Engineer: The target is a DUF3846 domain-containing protein from Eubacteriales, possibly just one domain: MSKIKVLVVEPNRNPYVKEIRPTLKEEQKIVGGLIEPVDLDENGEIVLICNEKGKVNRMQPNRYVPQIEDTVFGTFFLCGGEGEDFSSLSGQQIFYFRNYFAVGNPLDIGKGRSSCR

The starting nanobody, numbered sequentially along its chain, is: QVQLQESGGGLEQAGDSLRLSCAASGLTISNSSMGWFRQAPGKEREFVAYIRWSGSKTYYTNSVKGRFTISRDNAKNTVYLQMNSLKPEDTAVYYCARGQYPYYTRDPEDYDYWGQGTQVTVSS

Folding the sequences together gives this model.
Amino acid sequence: MSKIKVLVVEPNRNPYVKEIRPTLKEEQKIVGGLIEPVDLDENGEIVLICNEKGKVNRMQPNRYVPQIEDTVFGTFFLCGGEGEDFSSLSGQQIFYFRNYFAVGNPLDIGKGRSSCR
Amino acid sequence: QVQLQESGGGLEQAGDSLRLSCAASGLTISNSSMGWFRQAPGKEREFVAYIRWSGSKTYYTNSVKGRFTISRDNAKNTVYLQMNSLKPEDTAVYYCARGQYPYYTRDPEDYDYWGQGTQVTVSS
Repeated sequence: MSKIKVLVVEPNRNPYVKEIRPTLKEEQKIVGGLIEPVDLDENGEIVLICNEKGKVNRMQPNRYVPQIEDTVFGTFFLCGGEGEDFSSLSGQQIFYFRNYFAVGNPLDIGKGRSSCR
Repeated sequence: QVQLQESGGGLEQAGDSLRLSCAASGLTISNSSMGWFRQAPGKEREFVAYIRWSGSKTYYTNSVKGRFTISRDNAKNTVYLQMNSLKPEDTAVYYCARGQYPYYTRDPEDYDYWGQGTQVTVSS
């Protein structure tokens, strides 16, 4: 099974690229439990995979994600979602989101807590 | 308890349209992929349509492409199948099902909850 490039975002750490096999087992290992997939765009080109019980289990707040208007708890990763299976992010997508989720941005644990001015 | 409840089946003439609904209770489907399957008398259950959790991707068996549309309203916890240009070969019991995994599949064994089915009959 071919590996795909995903972008892993851990609380308080800079994002990093990881190559994984797109299997449920490997995906669940990253997020620490059952996965919840969320589309980041209307066409489903980019999918965010997080722990489905991150808030309920009081995992560490990670990043506010404006595309879904919500704060993600615990480690999450981004992957491509254009086809029938999850796929690699493009280099352009990796560059954009690596910068977007870099530590020190005003992404916090709540909608409206961002201070962009 | 978990239930998927189909409704909207009936008797139609060829060329007519029909809309099926599948309401979920005891289960939130907004993070689930969903499918429609059908079973004609004496035949195996066959895949009809699939929709991703967000609705961003849909897939269809070839015989219904361009005629059927799967959609969802996550706020109502409901999935729909709009069936246009009905043909006698569309006659079957239609089942709604919840995908066990977050990837596209046509295999009934990959669906863990099923509705009771609704009969669609199309006369020539």

Where does it sit?

Analyst: CDR2 lies against target D39 and the G81–F86 loop, with binder W53 on target P37, V47 and F86. CDR3 reaches toward target L24 and I35. All structures and binding effects here are computed, not measured, and may be mistaken.

Engineer: With that as the baseline, should we expect N31L/S54N/Y103H to improve the binder?

Analyst: No, expect a steep decline, with no reliable pose. Binder N31 and Y103 only graze the target, whereas S54 hydrogen-bonds to target D39. Disturbing that bond may matter, but the mutations can't be separated.

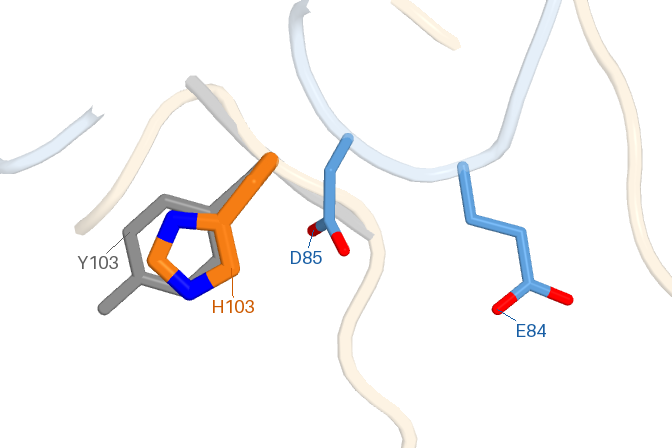
Y103H overlaid on the earlier pose near target E84 and D85, with the old side chain gray, the new orange and target residues blue. These views use one predicted model apiece and draw its polar contacts as dashes; only those that persist from model to model count as bonds in the text.

Engineer: Does S56K/Y59K/Y101G retain less affinity than the baseline?

Analyst: Yes, far less is predicted, and its placement is uncertain. It replaces the binder's S56 hydroxyl, bonded to target D39, and two rings resting on target E84 and L24. Added positive charge apparently can't compensate.

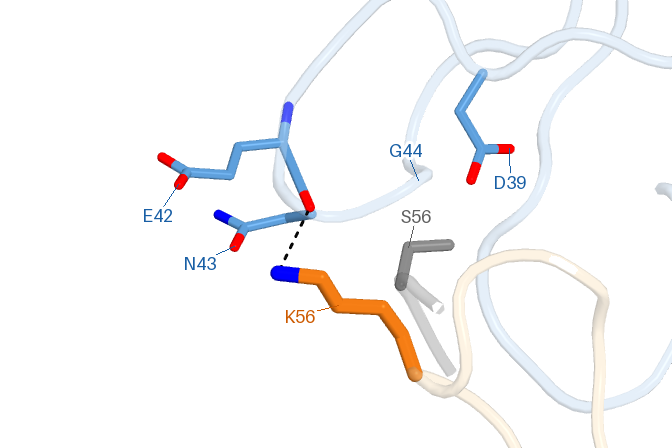
S56K near target D39, E42, N43 and G44.

Engineer: What's S54N/G99A/Q100E likely to do to binding?

Analyst: Likely diminish it sharply; no dependable pose emerges. Of the three original residues, only S54 steadily touches the target, so suspicion falls on the bulkier asparagine beside target D39.

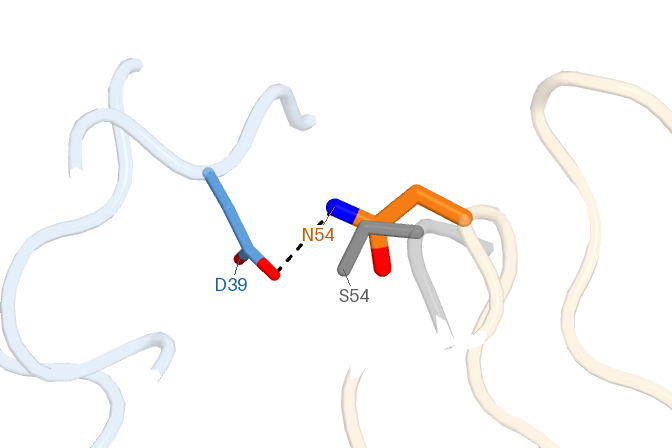
S54N beside target D39.

Engineer: Would S54D/P102R/Y103T likely compromise the binder's hold?

Analyst: Yes, probably severely, leaving no trustworthy pose. Aspartate could repel target D39, while arginine replaces a compact proline nestled against hydrophobic target I35, P37 and F86.

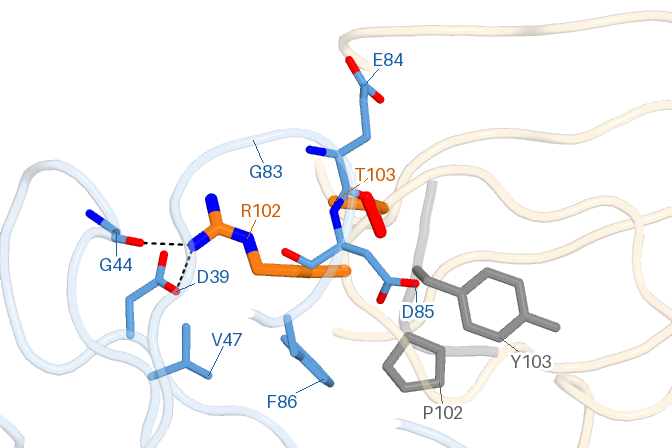
P102R/Y103T with target D39, V47 and the G83–F86 stretch.

Engineer: Should we expect an improvement from Q100E/Y103L?

Analyst: Yes, improvement is expected, making this the baseline. Where tyrosine skimmed target E84, leucine settles against target D85 and F86, and binder Y101 gains a hydrogen bond to target E27. Position 100 still makes no steady contact, so leucine's fit seems the likelier cause.

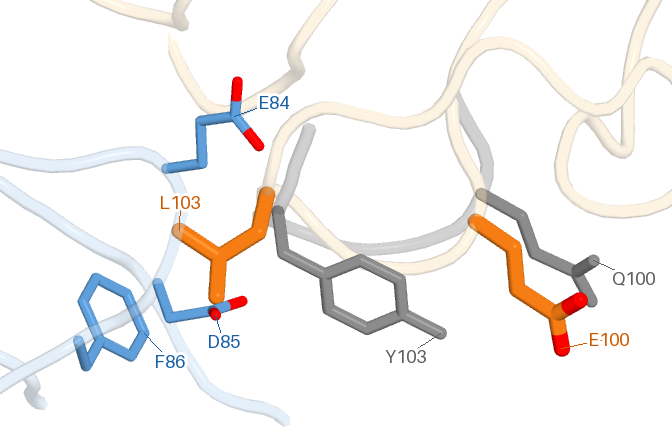
Y103L/Q100E with target E84, D85 and F86.

Engineer: Does L103Y/D110N retain less affinity?

Analyst: Yes, much less, by prediction. Tyrosine keeps target F86 but leaves D85, and bonds to target E27 while binder Y101 loses that partner. The tyrosines may compete, although D110N, with no steady contact, could act indirectly.

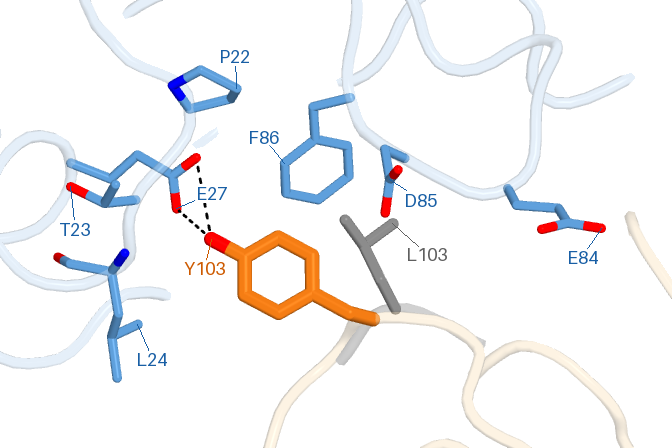
L103Y among target L24, E27, D85 and F86.

Engineer: What's N31S/S56H likely to do?

Analyst: Likely weaken binding greatly, with no settled pose. Serine shortens a side chain resting on target E36, and histidine puts a ring where a small hydroxyl bonds to target D39. Either could be responsible.

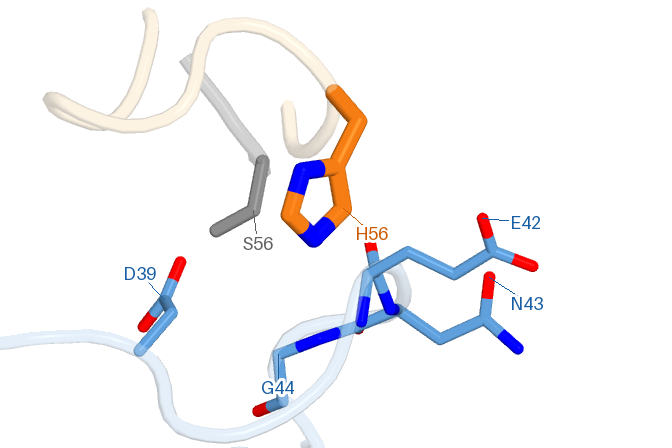
S56H near target D39, E42, N43 and G44.

Engineer: Would Y59H/Y101E compromise the hold?

Analyst: Yes, probably badly. Binder Y101 lies on target L24, E27 and I35, whereas glutamate merely brushes L24 and brings negative charge to an acidic area. Histidine also loses tyrosine's contact with target E84.

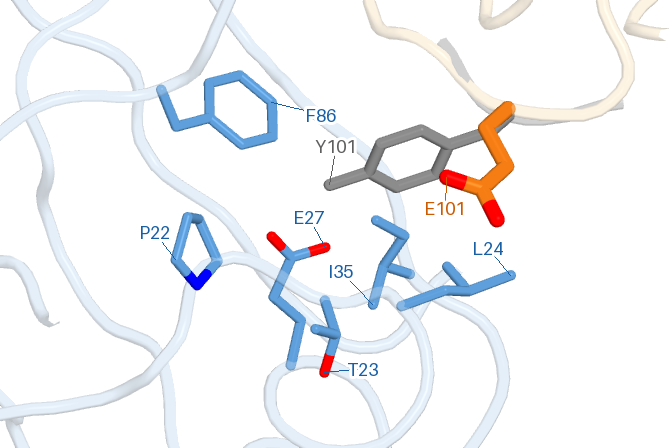
Y101E among target L24, E27, I35 and F86.

Engineer: If we introduce S54E/L103I, should the binder improve?

Analyst: No, expect a large drop and no convincing pose. Glutamate replaces a hydrogen-bond donor with a like charge beside target D39. Isoleucine, branching nearer the backbone, may also fit target D85 and F86 poorly.

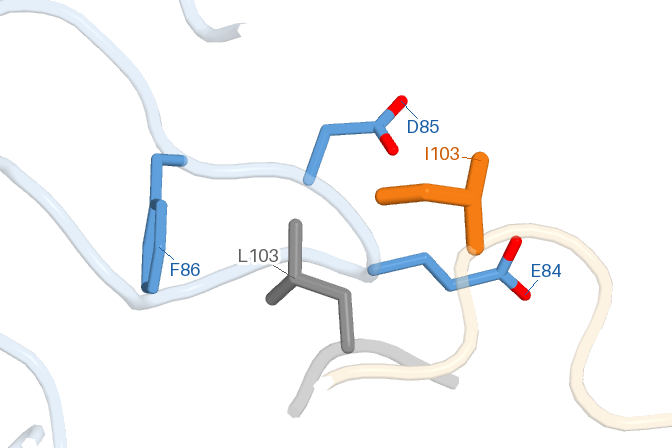
L103I overlaid on the earlier pose near target E84, D85 and F86.

Engineer: Does N31T/G99A/Y101R retain less affinity?

Analyst: No, it's predicted to hold more, and becomes the baseline. Like tyrosine, arginine lies along target L24 and E27, but it adds salt bridges to E27 and D85, contact with T23 and a hydrogen bond to the P22 backbone. A long, positive side chain plausibly suits this acidic patch. Binder T31 gains a hydrogen bond to target E36, so credit may be shared. A99 makes no steady contact, and S56 loses its bond to target D39.

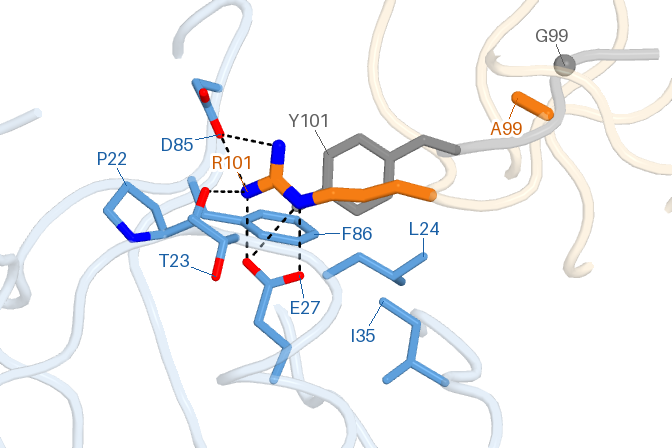
Y101R/G99A with target P22, T23, L24, E27 and D85.

Engineer: What's K57R/Y104H likely to do?

Analyst: Likely diminish binding. Arginine keeps lysine's bond to the backbone of target E82 and adds packing there, while both residues at binder 104 only graze target E84. The contacts don't explain the decline.

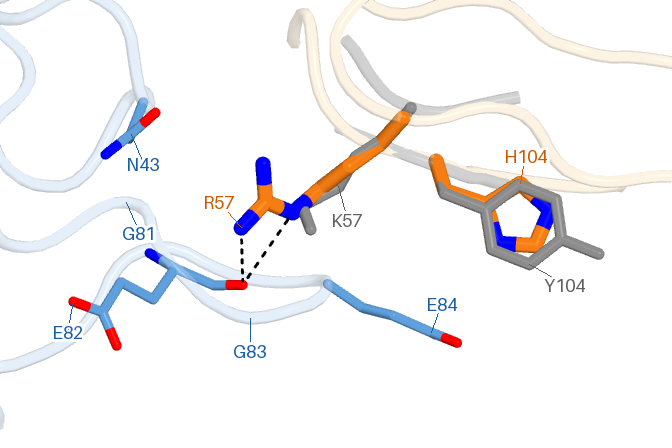
K57R/Y104H near target N43 and G81–E84.

Engineer: Would P102M/L103Y compromise the hold?

Analyst: Yes, likely by a lot, and the pose is unresolved. Methionine gives up the rigid ring fitted against target I35 and P37, and tyrosine again displaces the leucine on target D85 and F86.

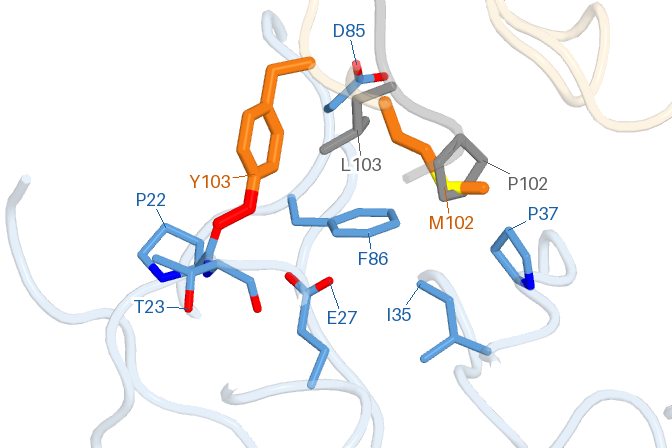
L103Y/P102M among target I35, P37, D85 and F86.

Engineer: Should we expect Y59H/T105S to help?

Analyst: Yes, a gain is expected, and both mutations join the baseline. Histidine hydrogen-bonds to target E84, where tyrosine only packed. It made no such bond alongside Y101E, so its value probably depends on context. Position 105 has no steady contact before or after, and binder S54 loses its bond to target D39.

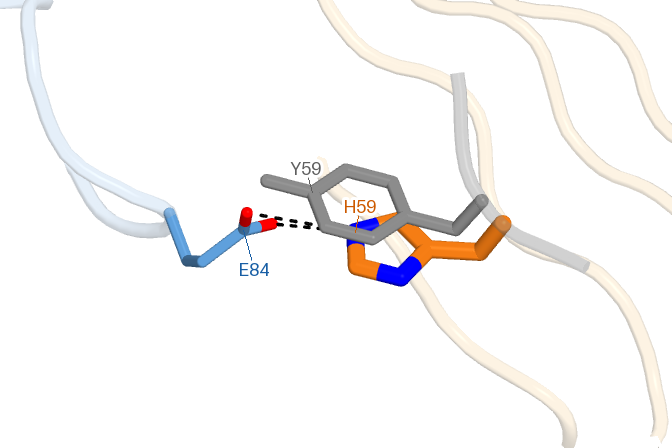
Y59H beside target E84.

Engineer: Does T31N/S54G/L103F retain less affinity?

Analyst: Yes, the prediction is far less. Asparagine preserves the bond to target E36, and glycine, like serine, hardly meets target D39. Phenylalanine adds contact with target E84, but binder R52, K57 and R101 each lose a contact. The larger ring may nudge the loops out of place.

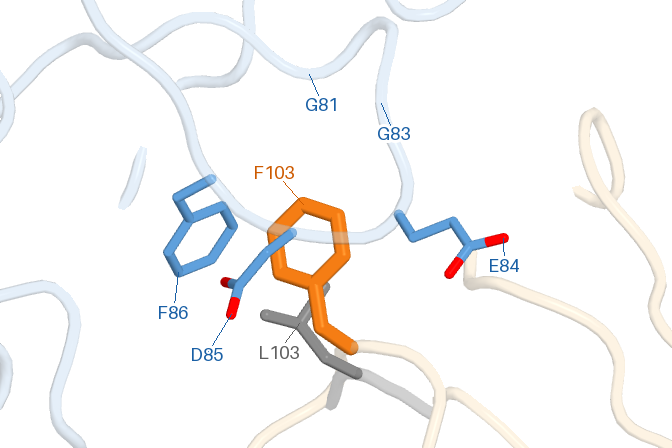
L103F against target G83, E84, D85 and F86.

Engineer: What's R101F/P102F likely to do?

Analyst: Likely erode binding heavily, with no credible pose. The salt bridges to target E27 and D85 become impossible, and a bulky ring may crowd target I35 and P37, where proline fits.

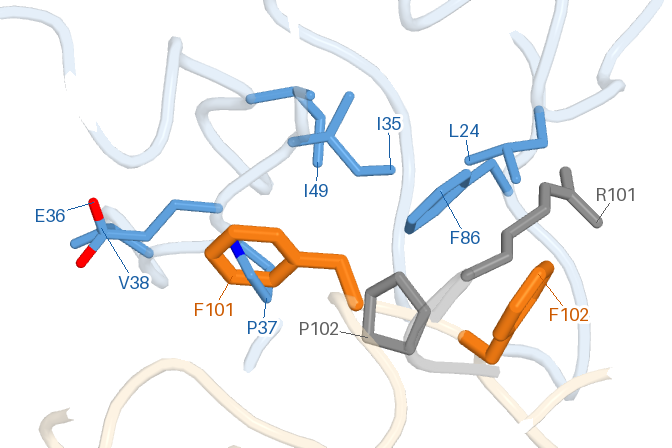
R101F/P102F overlaid on the earlier pose near target L24, I35, P37 and F86.

Engineer: Would H59Y/R101D/L103Y compromise the hold?

Analyst: Yes, a major loss is likely. Aspartate still touches target L24 but trades arginine's salt bridges for a like charge near target E27. Binder Y103 loses target D85, and Y59 bonds to the target's G83 backbone instead of E84.

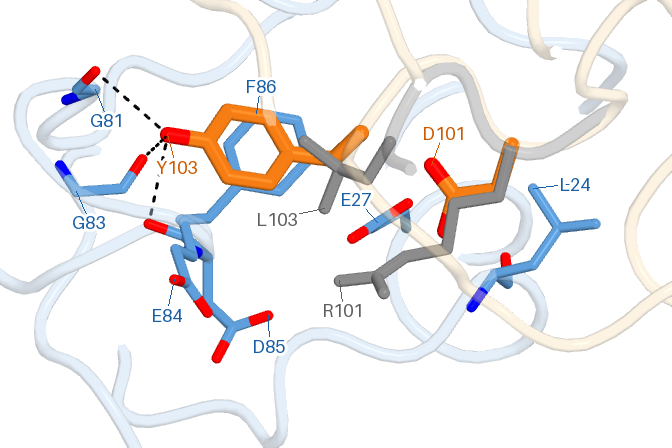
R101D/L103Y among target L24, E27, D85 and F86.

Engineer: Which design comes out best overall?

Analyst: The one carrying N31T/Y59H/G99A/Q100E/Y101R/Y103L/T105S, predicted to bind far better than the start, with a confidently modelled interface: QVQLQESGGGLEQAGDSLRLSCAASGLTISTSSMGWFRQAPGKEREFVAYIRWSGSKTHYTNSVKGRFTISRDNAKNTVYLQMNSLKPEDTAVYYCARAERPLYSRDPEDYDYWGQGTQVTVSS

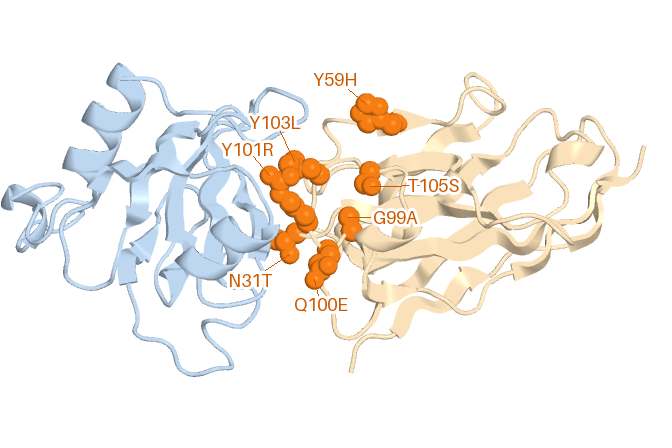
The final complex, target pale blue and binder pale orange, with side chains that differ from the start as orange spheres.

Engineer: What does this target want from a binder?

Analyst: The predictions favor a snug hydrophobic center ringed by partners for the target's acidic residues. Binder W53, P102 and L103 cover target I35, P37, V47 and F86. Binder R101 pairs with target E27 and D85, and R98 with target E52. Binder T31 and H59 hydrogen-bond to target E36 and E84, while R52 and K57 grip the backbone of the target's G81–E84 loop.

They also favor keeping serines at binder 54 and 56, and disfavor acids at 54 or 101, bulky replacements for P102 and aromatics at 103. Every variant combines mutations, so each single-position preference remains an inference.